The target is a FIMAH domain-containing protein from Acrocarpospora corrugata, possibly just one domain of it, and the binder is a nanobody.

Target sequence: MQTVQTVKFSLWTSTDEISALIDRFKAERKLTPAAAVKLQVRSARVMVSEDKGRERDKKKIVKKLERFVEAVNDPKIVSDAQIKATLLRDANALIVENGGTPEN

Starting nanobody: EVQLVESGGGLVQAGGSLRLSCAASGRTFSDLLMGWFRQAPGKERTFVARISWKSGSTYYADSVKGRFTISRDNAKNTVYLQMNSLKPEDTAIYYCAAKDLTDIDPIPQYWGQGTQVTVSS

Co-folded model of the target and the binder:
Amino acid sequence: MQTVQTVKFSLWTSTDEISALIDRFKAERKLTPAAAVKLQVRSARVMVSEDKGRERDKKKIVKKLERFVEAVNDPKIVSDAQIKATLLRDANALIVENGGTPEN
Amino acid sequence: EVQLVESGGGLVQAGGSLRLSCAASGRTFSDLLMGWFRQAPGKERTFVARISWKSGSTYYADSVKGRFTISRDNAKNTVYLQMNSLKPEDTAIYYCAAKDLTDIDPIPQYWGQGTQVTVSS
């Protein structure tokens, strides 16, 4: 258990962490393989915009993160409430980091 | 269990450059988010930069964008912070931090001991 961090920064996550959590949840049988693929496709689209590394791409990153959030909110893809909350927390943190407004 | 050791701090004139290193040991680094925080005297510890091991994705605090670059050398299990165009307000203890990518807690799990950076005017 880590010590409490300061409250002066966003949640410390990344698109790679989101991708790793999706794989963990699939391995735990809390996401079907089809659901995991749908989520990973959307996280990969975010990574493409992040790879360009340009400030002007922040709006594209936010838009792609919002489409990831849409998939997380689809109960046919993510039915477990704890998994939904975890993925939304991390995706919204990344939205805020890129200048967007967090959703749901 | 991960151990982090920082190096490369020191005294430098404003406008100068330093390169910090953070050597990590204890496990493979394909599963880590790594980065840097700093703490100025009398201030809270704040985020500087992070890099994901798997994709190489980077993110920077606004105060350092364009001046600092985070990078990694997977063969050496080391993350670097190249600090250019340094300003007196960059004076701080710089801490390396790491987190397992699959850890649900969205905060650093591992911290180094810190390395002092002092930028004189």

The site is largely helical, running from the target's Thr15 to Phe25 and taking in Thr86, Arg89, Leu94 and Glu97, with loops supplying Leu11 to Ser14 and Glu50. Numbering is sequential along each chain, not an antibody scheme. All structures and outcomes here are computed: a model's score for the interface decides each comparison, and nothing is assayed.

At the start, framework and CDR side chains surround the target's Trp12, CDR2 meets its Asp16, and CDR3 reaches from its Glu17 to its Arg24 and Arg89. Each variant is compared with the parent, the best design up to that point.

The Y59F substitution in CDR2 is expected to leave affinity about the same. Phenylalanine lies against the target's Glu97 just as tyrosine does, which suggests that the hydroxyl adds little to this contact. The parent keeps Tyr59.

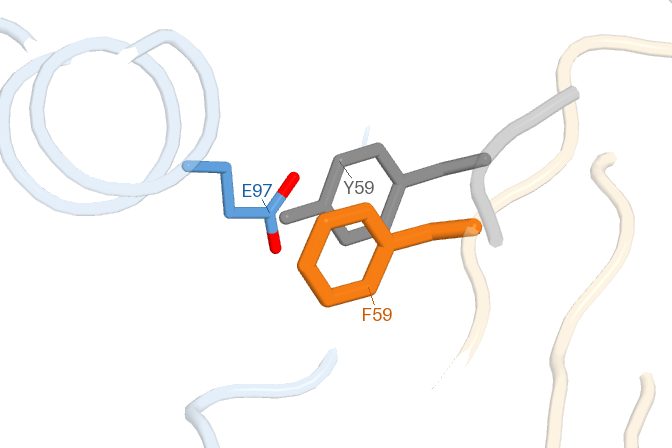
Y59F beside the target's Glu97, with the old side chain in gray, the new one in orange and target residues in blue. These views use one predicted model apiece and draw its polar contacts as dashes; a bond that most other predictions lack is treated as absent in the text.

A variant combining G35K in CDR1, G56R in CDR2 and P106G in CDR3 is inferior by the score and is dropped. The model cannot place it reliably. In the parent, the two glycines only graze the target's Trp12 and Asp16, while Pro106 rests on its Leu11 and Arg89 and makes a backbone hydrogen bond with Trp12. Long side chains may not fit at the glycines, and losing proline may loosen CDR3, but the effects cannot be separated.

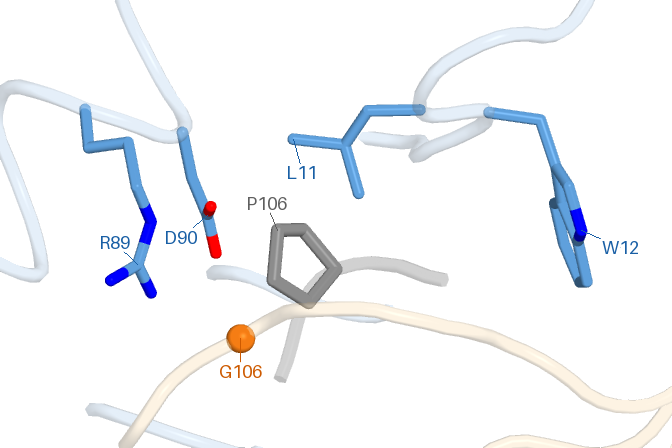
P106G with the target's Leu11, Trp12, Arg89 and Asp90.

T102Y, in CDR3, is expected to enhance affinity and becomes the parent. Both residues touch the target's Ala20 and hydrogen-bond to its Arg24 through their own backbone, so the contacts alone do not explain the gain. The broad ring may cover more of the helix surface around the small alanine.

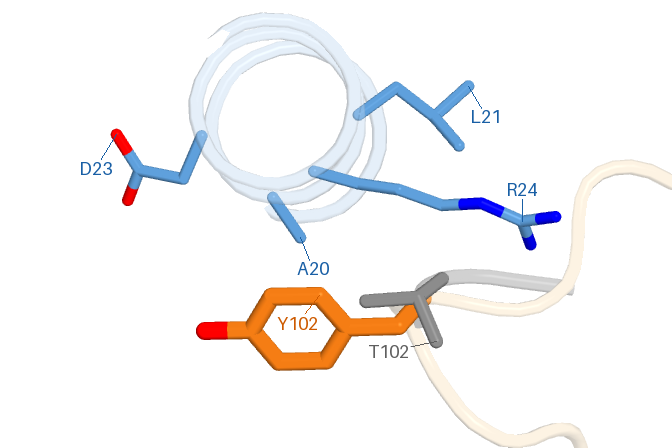
T102Y with the target's Ala20, Leu21, Asp23 and Arg24.

Making M34L in CDR1 together with A97L and Y102M in CDR3 is expected to reduce affinity sharply, and the parent stands. No dependable binding geometry emerges. The binder's Met34 scarcely reaches the target's Trp12, but its Ala97 sits directly against that ring, where leucine could be too bulky. The variant also gives up the tyrosine over the target's Ala20, so no single substitution can be blamed.

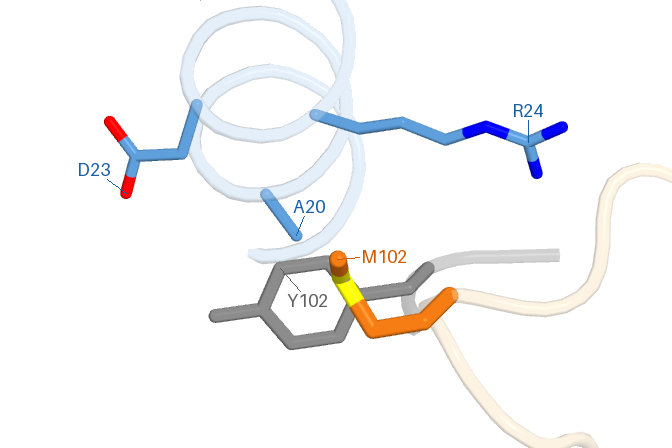
Y102M, overlaid on the earlier design's pose, with the target's Ala20, Asp23 and Arg24.

By the score, Y59D is inferior, and Tyr59 stays. An aromatic ring lying on the target's Glu97 gives way to a carboxylate close to that same acid. Since phenylalanine is tolerated here, the likely costs are lost packing and repulsion between like charges.

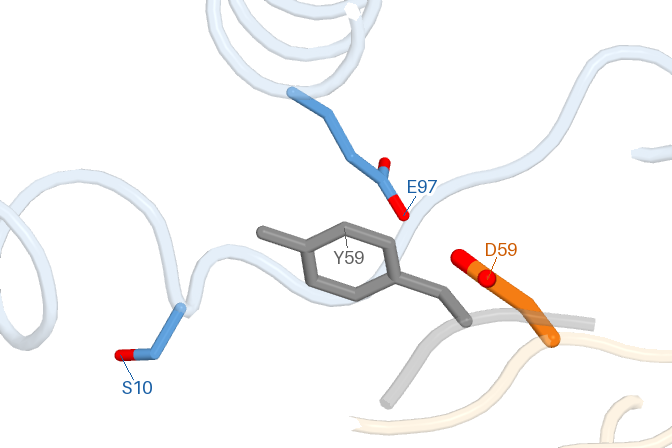
Y59D with the target's Ser10 and Glu97.

The CDR3 substitution K99H is expected to reduce affinity greatly and is not kept. Lys99 does two jobs, laying its hydrocarbon stem on the target's Trp12 and forming a salt bridge with its Glu17. Histidine is shorter and mostly uncharged at neutral pH, so it probably does neither well, though the modelled complex is too uncertain to show this.

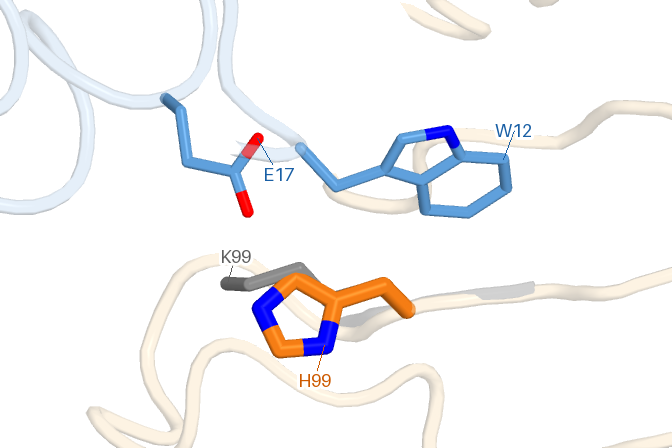
K99H, overlaid on the earlier design's pose, with the target's Trp12 and Glu17.

Together, K54S in CDR2 with K99D and P106R in CDR3 are far inferior by the score, and none is retained. The variant has no trustworthy placement. Lys54 in the parent leans on the target's Asp16 and hydrogen-bonds to it through the backbone. In that geometry, the new Asp99 would face the target's Glu17 and the new Arg106 its Arg89. Either pairing of like charges could hurt, but neither is tested alone.

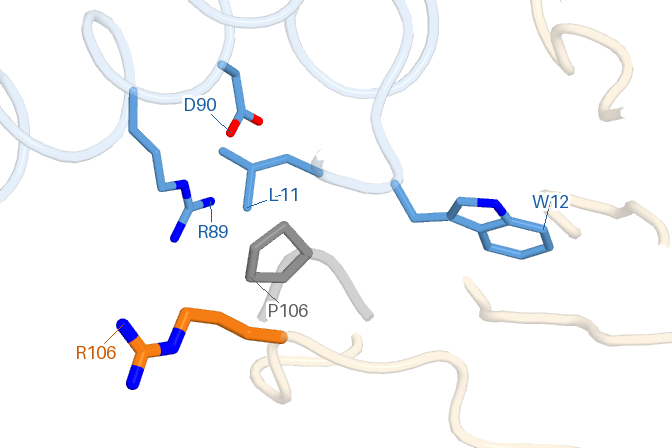
P106R, overlaid on the earlier design's pose, with the target's Leu11, Trp12, Arg89 and Asp90.

For R50L in CDR2, the expectation is reduced affinity, so Arg50 remains. Leucine preserves the packing on the target's Trp12 but loses both a hydrogen bond to the backbone of its Thr13 and a salt bridge with its Glu97. Hydrophobic contact alone appears not to replace arginine's polar tip.

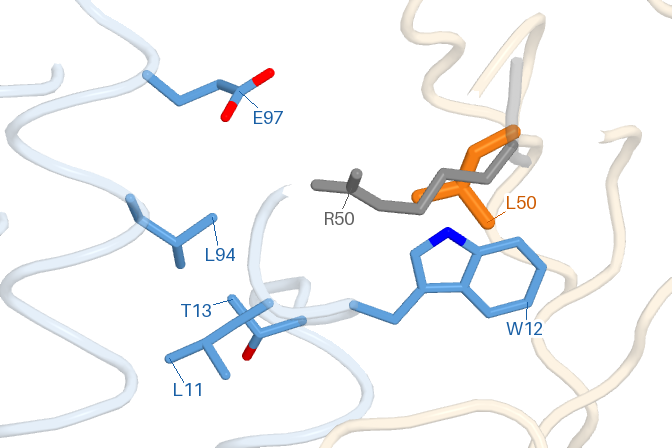
R50L with the target's Leu11, Trp12, Thr13, Leu94 and Glu97.

L33A, in CDR1, is superior by the score and is carried forward. Leucine presses on the target's Trp12 and Thr13, whereas alanine only brushes Trp12 and Glu17. Less contact is not an obvious route to a gain, but the smaller side chain may relieve crowding and let its neighbors settle around the tryptophan.

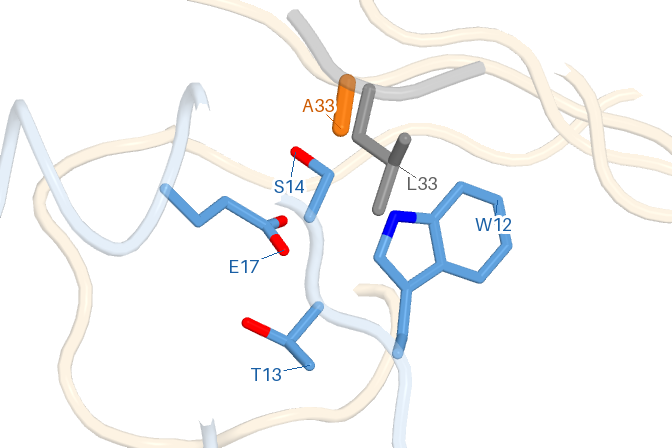
L33A with the target's Trp12, Thr13, Ser14 and Glu17.

Combining A33G, Y59W and Y102T is expected to reduce affinity substantially, and the parent is unchanged. The model finds no convincing arrangement. The variant removes the methyl near the target's Trp12, enlarges the ring at its Glu97 and returns the less favored threonine to its Ala20. The reversion plausibly contributes, but the individual shares are unknown.

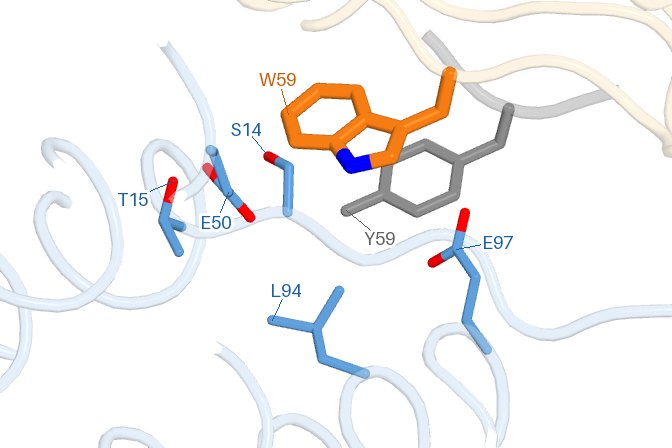
Y59W with the target's Ser14, Thr15, Glu50, Leu94 and Glu97.

Y102H proves inferior by the score, leaving Tyr102 in place. Histidine keeps the contact with the target's Ala20 and the backbone hydrogen bond to its Arg24, as threonine does. The difference may again lie in coverage, with tyrosine offering a larger nonpolar face than either.

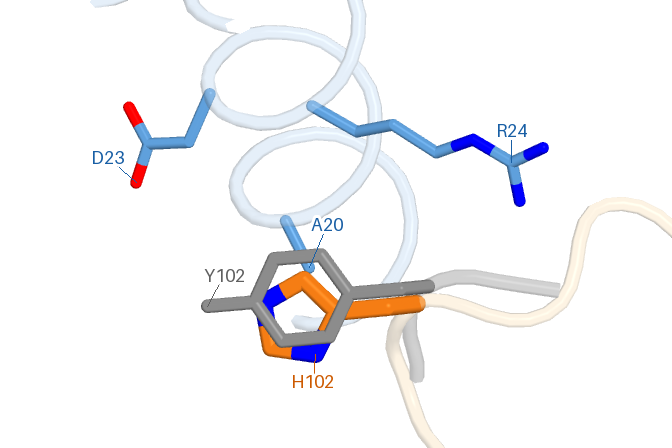
Y102H with the target's Ala20, Asp23 and Arg24.

A variant carrying Y59W, L101G and D103S is expected to enhance affinity, and all three pass into the parent. Trp59 still lies on the target's Glu97. In CDR3, Gly101 gives up leucine's packing on the target's Asp16 and Glu17, while Ser103, like the aspartate before it, just skims its Leu21 and Arg24.

Nearby, the binder's Trp53 comes to rest on the target's Asp16, and its Ser52 switches a hydrogen bond from the target's Ser14 to Asp16. Framework Arg45 also gains a backbone hydrogen bond with the target's Lys8. Removing leucine may make room for CDR2, although this variant cannot apportion the credit.

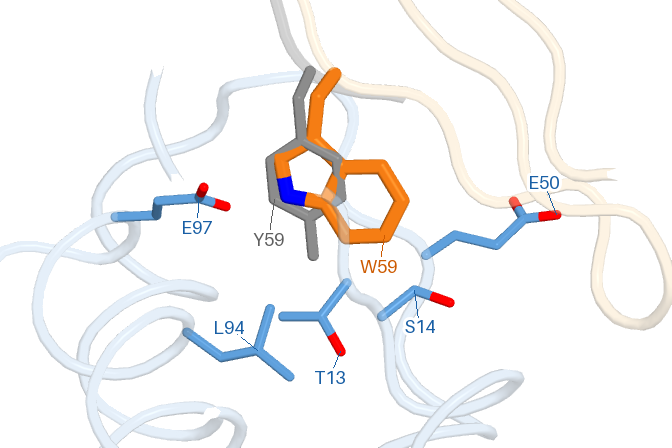
Y59W with the target's Thr13, Ser14, Glu50, Leu94 and Glu97.

The score ranks T58K, in CDR2, as superior, and it joins the parent. Neither threonine nor lysine touches the target consistently. Elsewhere, the binder's Glu44 and Arg45 lose hold of the target's Lys8, and its Ile107 leaves the target's Phe9. These changes do not account for the gain. Long-range attraction to acidic target residues is possible, but only a guess.

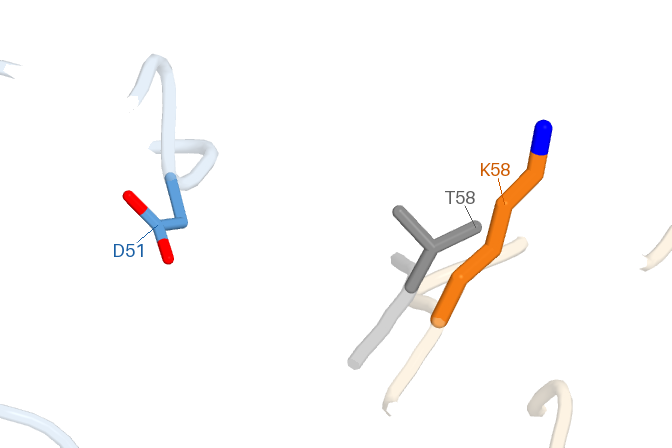
T58K with the target's Asp51.

With G101Y, affinity is expected to be much reduced, and glycine is kept. Tyrosine packs against the target's Ala20, which glycine hardly reaches. However, the binder's Ala33, snug against the target's Trp12 in this parent, loses that packing, and its Trp53 and Lys54 lose packing and a backbone hydrogen bond, respectively, at the target's Asp16. The ring seems to buy one contact by displacing more valuable ones.

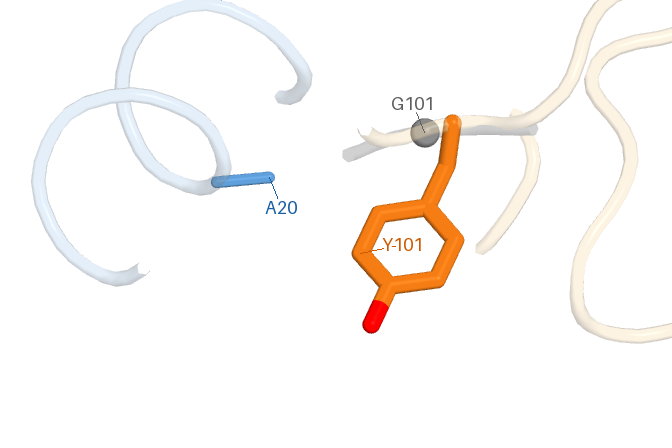
G101Y with the target's Ala20.

S55G, in CDR2, is markedly inferior by the score and is set aside. Ser55 hydrogen-bonds to the target's Asp16 through both side chain and backbone, while glycine makes no lasting contact. The binder's Ser52 and Trp53 also lose packing on the target's Asp16 and Glu17, respectively, suggesting that the serine helps seat the whole loop.

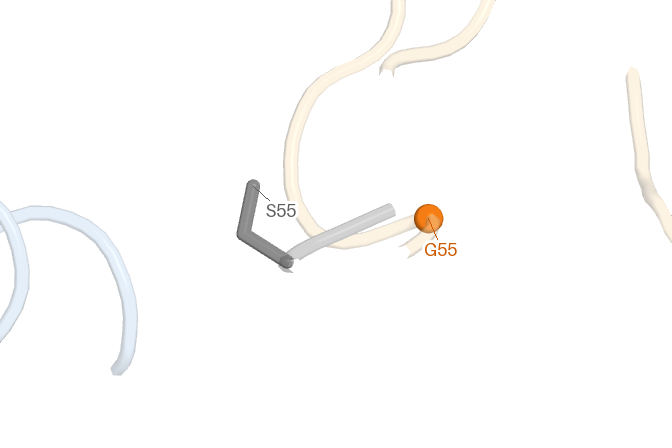
S55G, with the old binder overlaid on the new pose and no target residue near enough to draw.

The reversion G101L is expected to reduce affinity, so Gly101 stays. Leucine regains its packing on the target's Asp16 and Glu17, but the binder's Trp53 loses both of those contacts, and its Ala33 pulls away from the target's Trp12. Tested alone, leucine echoes tyrosine less severely, supporting the inference that bulk here keeps neighboring loops off the target.

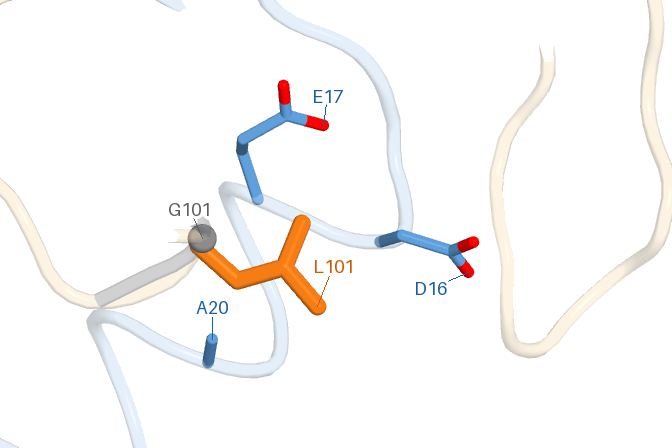
G101L with the target's Asp16, Glu17 and Ala20.

The best design overall carries L33A, T58K, Y59W, L101G, T102Y and D103S. It is far superior to the start by the score, and its interface is modelled with confidence.

Final nanobody: EVQLVESGGGLVQAGGSLRLSCAASGRTFSDLAMGWFRQAPGKERTFVARISWKSGSKWYADSVKGRFTISRDNAKNTVYLQMNSLKPEDTAIYYCAAKDGYSIDPIPQYWGQGTQVTVSS

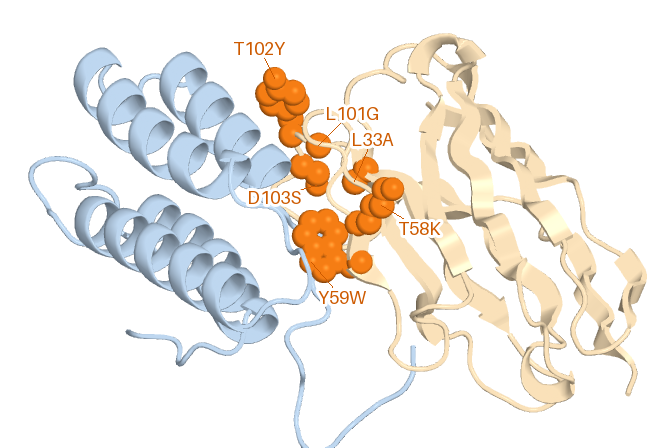
The final complex, with the target in pale blue, the binder in pale orange and side chains that differ from the start as orange spheres.

The predictions favor a binder that encloses the target's Trp12 without crowding it. Here that means Phe37, Phe47, Ala97, Pro106, Pro108 and the stems of Arg50 and Lys99, with a small alanine at 33. Lys99 also pairs with the target's Glu17, and Arg50 keeps its hydrogen bond to the target's Thr13 backbone, though its salt bridge is absent from the final model.

The target's Asp16 is best served in these models by hydrogen bond donors from binder residues 52 to 55, notably Ser55, with Trp53 packed alongside and glycine at 101 leaving room. Tyrosine at 102 suits the target's Ala20, an aromatic ring at 59 suits its Glu97, and the binder's Ile104 covers its Arg24 and Phe25. Lys58 is favored for unclear reasons, while Trp59 and Ser103 are never tested alone. The predictions argue against bulk at 101, an acid at 59, and giving up the polar side chains of Arg50, Ser55 or Lys99.